# Tuning a helical minibinder against a GntR-family regulator

The target is a GntR-family transcriptional regulator from Bacillota, or possibly one domain of it: MILETGKKLTSKRLYQILKEEIIKLHLRPGLSISEKGISEKFDVSRTPVREAFLLLSQEGLLDVYPQKGTFVSLIDLDAVEEARFLREHVERAVVKLACNEFPEEKMFFLEMNLKVQKMCMDKNDYTGFFQADEEFHKTIFEGCNKKRNLGYNLSS

The starting binder has 76 residues: MAYEKLKELIEEAKEIYEEAMKKKGGKKVKRLSYEIQQKLDDEEEKKYINKIRNESWLYIIDVLLDGLKEFKEENQ

Predicted structure:
Amino acid sequence: MILETGKKLTSKRLYQILKEEIIKLHLRPGLSISEKGISEKFDVSRTPVREAFLLLSQEGLLDVYPQKGTFVSLIDLDAVEEARFLREHVERAVVKLACNEFPEEKMFFLEMNLKVQKMCMDKNDYTGFFQADEEFHKTIFEGCNKKRNLGYNLSS
Amino acid sequence: MAYEKLKELIEEAKEIYEEAMKKKGGKKVKRLSYEIQQKLDDEEEKKYINKIRNESWLYIIDVLLDGLKEFKEENQ
Repeated sequence: MILETGKKLTSKRLYQILKEEIIKLHLRPGLSISEKGISEKFDVSRTPVREAFLLLSQEGLLDVYPQKGTFVSLIDLDAVEEARFLREHVERAVVKLACNEFPEEKMFFLEMNLKVQKMCMDKNDYTGFFQADEEFHKTIFEGCNKKRNLGYNLSS
Repeated sequence: MAYEKLKELIEEAKEIYEEAMKKKGGKKVKRLSYEIQQKLDDEEEKKYINKIRNESWLYIIDVLLDGLKEFKEENQ
């Protein structure tokens, strides 16, 4: 029986699928996965799987050990707390700066962004919601911190 | 001037998240998530859930509201 119409998954699409499975805990921290297993599950060659694994490893979601296996990354609580502390400090400072002066154009984008967030949640589109949330915070940062734009990435 | 509008928008962002949690299973889904953290001795799942929570916009939204409060207190 043929359930697939022959549509091939790109490494980018496979990466998105696997990332979602990791974030939702369908692929649990510490789980061993393999290029062969994923290639067979999605009926794709190993090349796009290897590329997706590389991308996930670069984001800290997989630990790839040549000839030993690939594992869903364990969560490093110290790194999470450091990132949270840095983000909290930056976001608090940025919103205070925005109170002094914030472009009307950016304010309008925040309003529209919230409409997108609401639509995404109404549709159970949590990927879209998360992306809109990142844009909301970036817009606040970009609207107030022009004088000290040193390349800090708020998405971390 | 920007303070009042920013406060309005950031409070709305918080309300959107809270309303969506009600739709997605309400208190039961939210409570089950926290209760899983307490009842399951799977420390790795707890750590992963905490990582996702720390990256959630709701957590940072509260930080933004705290910043607005500090601004108001410092500029009275």

The site is mostly helical. Binder helix 1 lies along a largely nonpolar stretch of the target that includes Cys99, Met107, Leu114 and Met121. Binder helix 3 crosses the target's Val95, flanked by its charged Glu88, Glu91, Arg92 and Lys96. The same helix passes the target's Phe129 and Asp133, and begins beside target loops carrying Leu25, Arg28 and Ile75.

All structures and outcomes here are computed, and no affinity is measured. Each mutant is built on and compared with the incumbent, the best design so far.

## Y48F and L64R

This mutant's predicted affinity for the target decreases. In the starting binder, Tyr48 rests on target Ile75, and Leu64 sits against target Glu91, Val95 and His137. The mutant has no reliable pose to inspect. Crowding a charged arginine against Val95 could be costly, but that cannot be separated from the loss of the tyrosine hydroxyl.

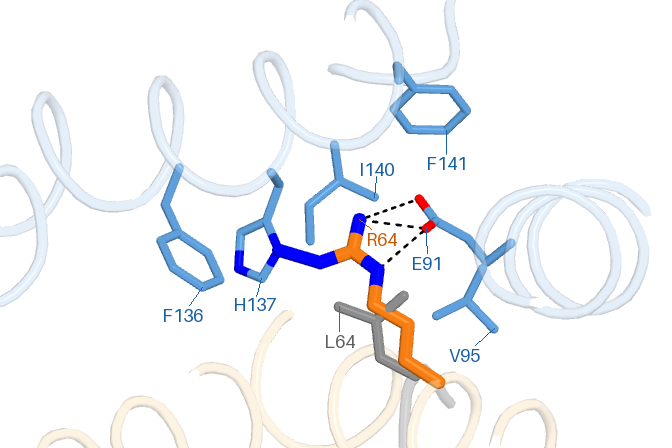
L64R, with the old side chain gray, the new one orange and target residues, including Glu91, Val95 and His137, blue. Only one of the repeated predictions is pictured each time, with dashes for its possible hydrogen bonds; only those that persist from model to model count as bonds in the text.

## G67D

G67D is predicted to make the binder far worse at holding the target. Gly67, in binder helix 3, only grazes target Arg92, Val95 and Lys96. Those basic neighbours might seem to invite an aspartate, yet the mutant cannot be placed with confidence. Probably the helices approach too closely here to admit its side chain.

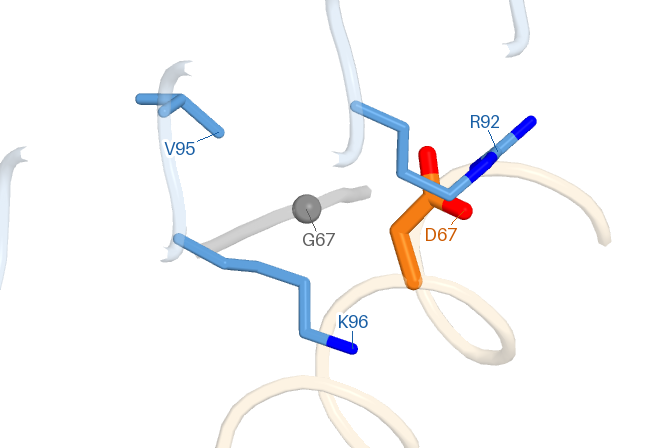
G67D, laid onto the earlier pose beside target Arg92, Val95 and Lys96.

## W57Y

Grafting W57Y onto the incumbent leaves its modelled grip about the same, and the change is not kept. Binder Trp57 lies against target Phe129 and Asp133, whereas the smaller tyrosine meets target Phe130. Binder Asp42 also loses its salt bridge to target Arg28, and binder Ile49 leaves target Leu25. One aromatic contact seems able to stand in for another in this setting.

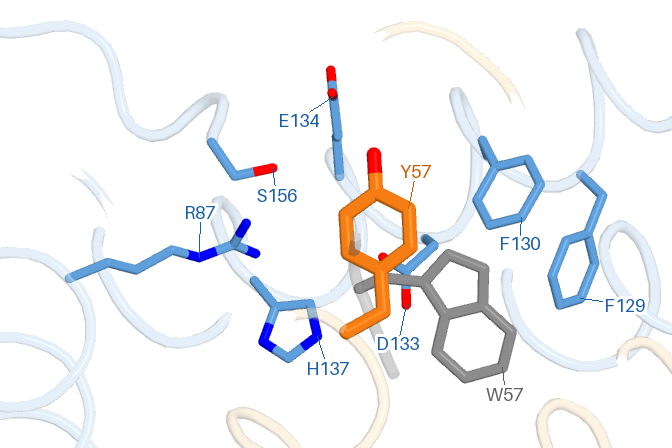
W57Y among target residues including Phe129, Phe130 and Asp133.

## F71E

With F71E, computed affinity falls relative to the incumbent. Phe71, late in binder helix 3, covers target Lys96 and Cys99. Glutamate could in principle pair with the lysine, but no dependable pose emerges. The ring's broad nonpolar face probably matters more here than a complementary charge.

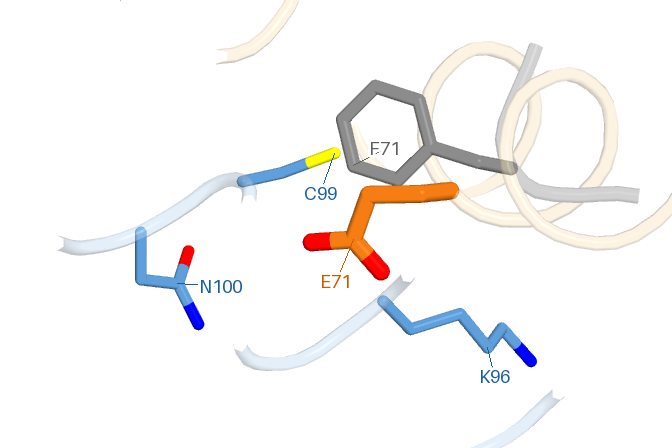
F71E beside target Lys96, Cys99 and Asn100.

## E45A

Think of E45A as an upgrade to predicted binding, and this mutant becomes the incumbent. Glu45, early in binder helix 3, leans on target Arg28 and forms a salt bridge with it, while alanine makes no lasting contact. Binder Ile49 also parts from target Leu25, and binder Trp57 from target Phe129. These losses do not explain the gain. Alanine favors helices and exposed salt bridges often contribute little, so the benefit may lie within the binder.

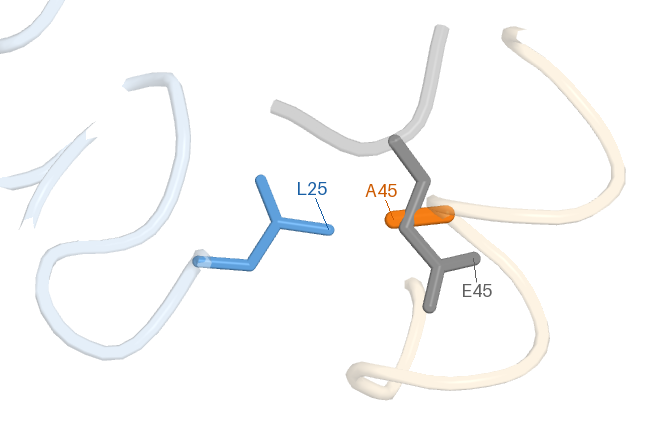
E45A near target Leu25, with the old binder laid onto the new pose.

## L9Q

The L9Q mutant's expected affinity drops. Leu9, in binder helix 1, nestles among target Met107, Leu110, Glu111 and Leu114. Glutamine has similar reach, but its amide would presumably find few hydrogen-bond partners in this greasy patch. The mutant's placement is too uncertain to check that.

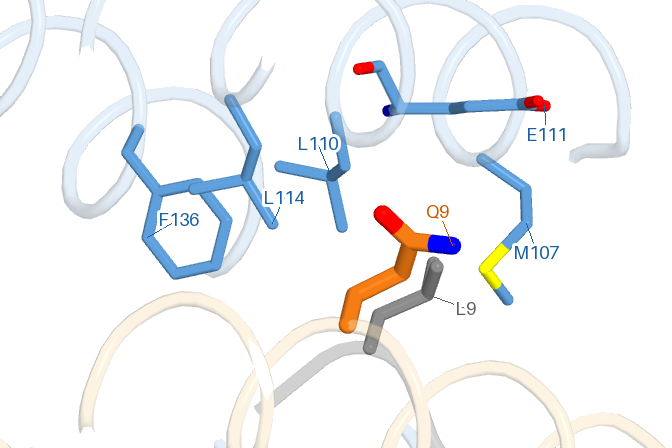
L9Q facing target Met107, Leu110, Glu111 and Leu114.

## W57Y on the Ala45 background

Here W57Y makes the design bind worse, according to the prediction. In this incumbent, Trp57 contacts target Phe130 and Asp133 and hydrogen-bonds to the aspartate. Tyrosine keeps both neighbours but loses the bond. The starting design lacks that bond, which may be why the same change is neutral there.

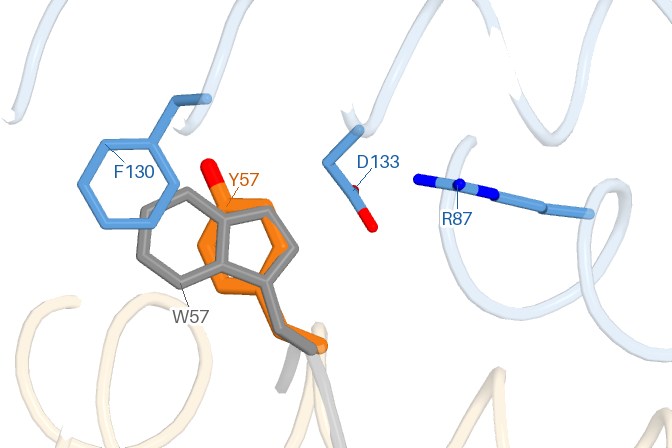
W57Y beside target Arg87, Phe130 and Asp133.

## Y3I and R31F

Adding Y3I and R31F loosens the incumbent's modelled grip. Binder Ile3 touches target Cys99, as Tyr3 does. In a binder loop, Arg31 has no regular partner, while Phe31 reaches target Tyr126 and Phe129. The binder shifts, bringing its Leu40 onto target Ile75 and its Phe71 onto target Asn100. Meanwhile its Leu6, Tyr48 and Trp57 leave target Cys99, Ile75 and Phe130, respectively. The new packing apparently fails to repay what is disturbed.

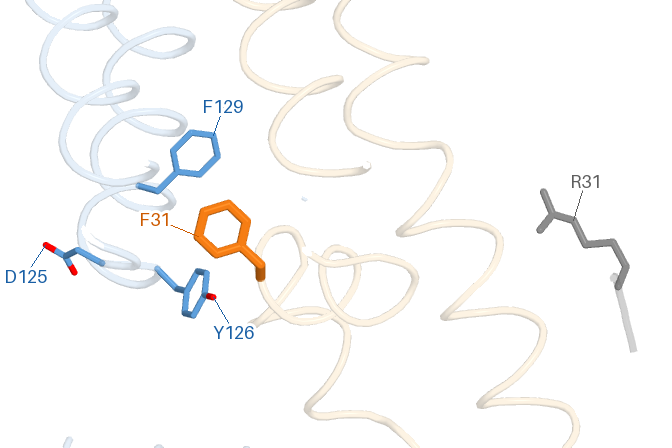
R31F near target Asp125, Tyr126 and Phe129, with the old binder laid onto the new pose.

## Y3I

With Y3I alone, computed affinity falls far below the incumbent's, and no trustworthy pose remains. Tyr3 meets target Cys99 from the tip of binder helix 1, and a shorter, β-branched side chain may cover that spot poorly. Since the preceding double mutant suffers less, R31F seems to cushion this change.

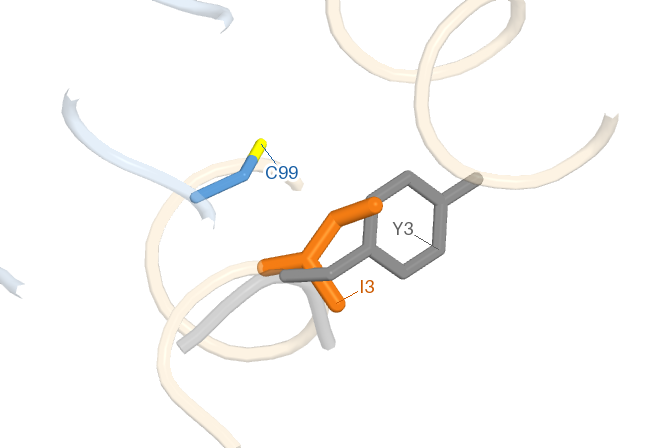
Y3I beside target Cys99.

## Q37M and L68F

This pair amounts to a large downgrade in predicted binding. Gln37, in binder helix 2, has no persistent target contact, while binder Leu68 sits on target Val95. The mutant's binding geometry is unresolved. A rigid phenyl ring may be too bulky against Val95, though the methionine could share the blame.

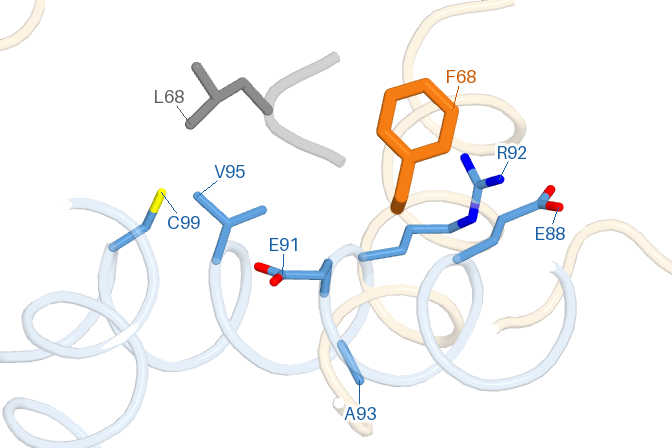
L68F, laid onto the earlier pose near target Arg92, Val95 and Cys99.

## I10V

The I10V mutant's predicted affinity decreases. Ile10, in binder helix 1, touches target Phe136, and valine still does with one carbon fewer. The pose moves, however: binder Lys23 meets target Met121, and binder Trp57 comes off target Phe130. The shorter side chain may keep its contact at the expense of fit elsewhere.

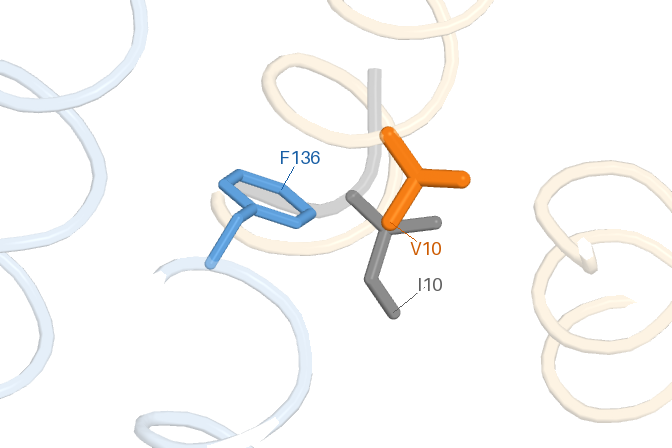
I10V against target Phe136, with the old binder laid onto the new pose.

## D41M

D41M is expected to make the design bind far worse. Asp41 lies in the loop just before binder helix 3 and merely brushes target Arg28, and the mutant yields no credible pose. So slight a contact does not account for the loss. Aspartate often caps the start of a helix, a job methionine would do poorly.

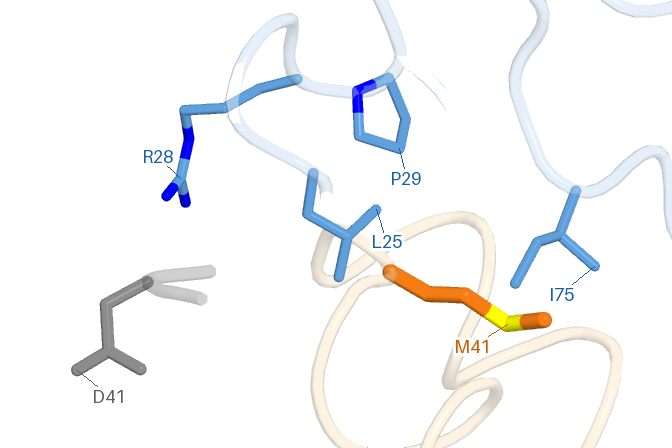
D41M, laid onto the earlier pose near target Leu25, Arg28, Pro29 and Ile75.

## K46Y

Putting K46Y on the incumbent weakens its modelled hold. Lys46, in binder helix 3, has no settled partner, whereas tyrosine reaches target Leu25 and Ile75. But binder Tyr48 loses that same Ile75, and farther away binder Ile16 and Phe71 lose target Gln117 and Lys96, respectively. The new ring seems to compete with existing packing.

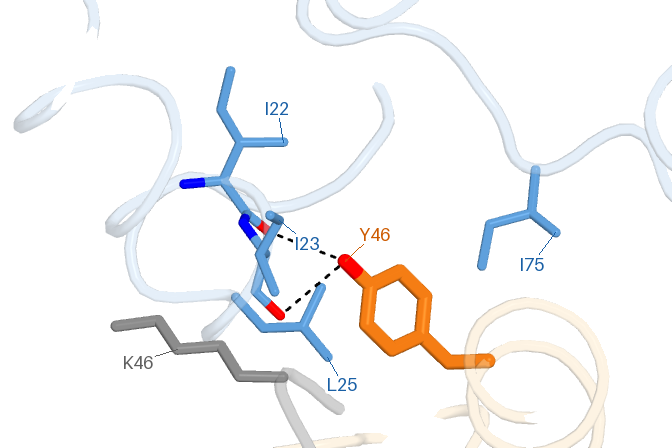
K46Y near target Leu25 and Ile75, with the old binder laid onto the new pose.

## N54L

With N54L, computed affinity rises far above the incumbent's, and the change is carried forward alongside E45A. Asn54, in binder helix 3, makes no consistent contact, but leucine settles against target Phe129 and Phe130. Covering these rings with a nonpolar, helix-friendly side chain is the likely source of the gain.

Elsewhere, binder Arg31 forms a salt bridge with target Asp78, and binder Gln37 and Ile49 meet target Leu74 and Leu25, respectively. Binder helix 1 gives up some packing on target Phe102, Glu111 and Phe136.

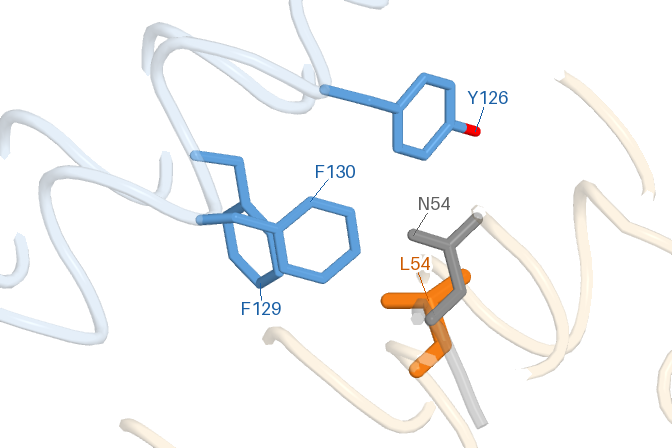
N54L beside target Tyr126, Phe129 and Phe130.

## K24L and W57A

Count this pair as an upgrade to predicted binding, so both changes join the incumbent. Leu24, in binder helix 1, keeps the lysine's contact with target Tyr126 and offers the ring an uncharged surface. Binder Trp57 lies against target Phe130, Asp133 and His137, whereas alanine scarcely reaches Asp133. Binder Lys5, Leu6 and Tyr17 gain packing on target Glu111, Phe102 and Gln117, respectively, while binder Arg53 loses a hydrogen bond to the backbone of target Ile23.

With Leu54 covering the phenylalanines, the binder's tryptophan may be dispensable, and removing its bulk, which tyrosine largely retains, might let helix 1 settle. Neither change is tested alone, so neither can take the credit.

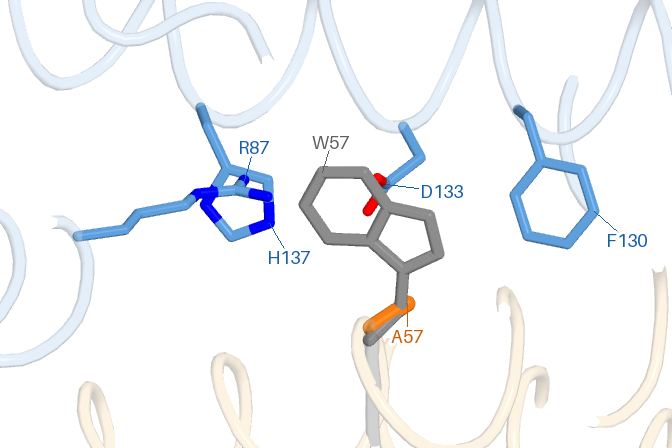
W57A beside target Arg87, Phe130, Asp133 and His137.

## I10Y and V63Q

This mutant's expected affinity decreases, and the incumbent stands. Binder Tyr10 keeps the isoleucine's contact with target Phe136 and extends to target Val95 and Ile140. Binder Val63 rests on target Glu88 and Arg92; glutamine keeps the former contact and hydrogen-bonds to the arginine instead. Binder Arg53 regains its bond to target Ile23, but binder Leu6 and Tyr17 lose packing, and binder Glu19 approaches the like-charged target Asp122. Poorer seating of helix 1 may outweigh the additions, though either change could be responsible.

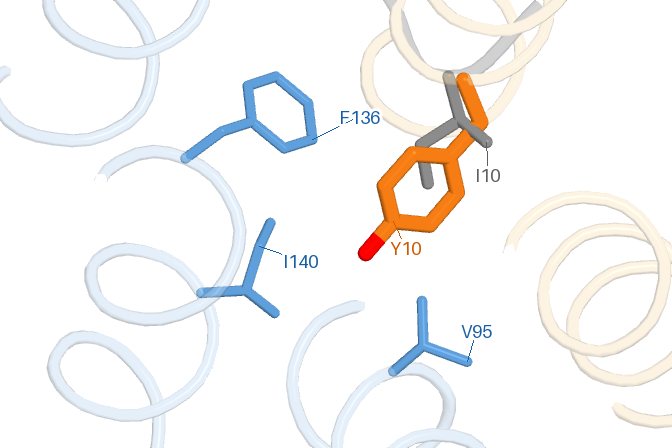
I10Y among target Val95, Phe136 and Ile140.

## What this target wants from a binder

The best design carries K24L, E45A, N54L and W57A, and is predicted to bind far better than the start, with a confidently modelled interface.

Its sequence is: MAYEKLKELIEEAKEIYEEAMKKLGGKKVKRLSYEIQQKLDDEEAKKYINKIRLESALYIIDVLLDGLKEFKEENQ

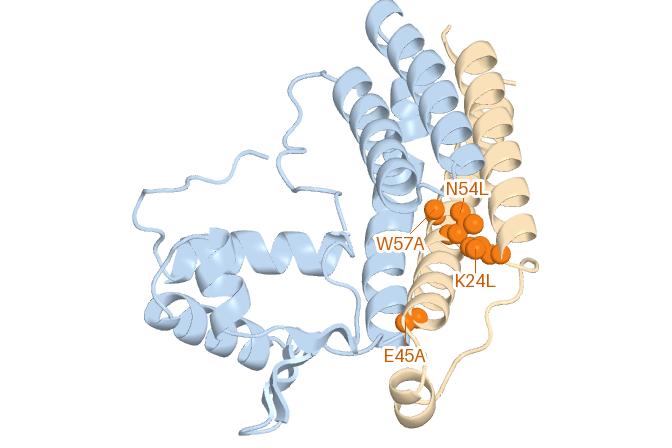
The final complex, with the target pale blue, the binder pale orange and the side chains changed by K24L, E45A, N54L and W57A as orange spheres.

The predictions favor well-fitted nonpolar side chains on binder helices 1 and 3. The clearest case is Leu54 against target Phe129 and Phe130. They also favor keeping the binder's aromatic Tyr3 and Phe71 at target Cys99, its Leu9 among target Met107, Leu110 and Leu114, and its Ile10 on target Phe136. Near target Val95, they support the binder's tiny Gly67 and, from paired changes only, its Leu64 and Leu68. Polar contacts border this core in the final model, with binder Glu70 and Glu74 pairing with target Lys96, though no mutant tests them.

Binder Ala45 and Asp41 are preferred despite little or no target contact, perhaps because they support helix 3. Binder Leu24 and Ala57 are favored as a pair once Leu54 is present. The predictions discourage putting polar groups into nonpolar contacts, adding bulk where the helices run close, and adding rings whose new contacts displace existing ones.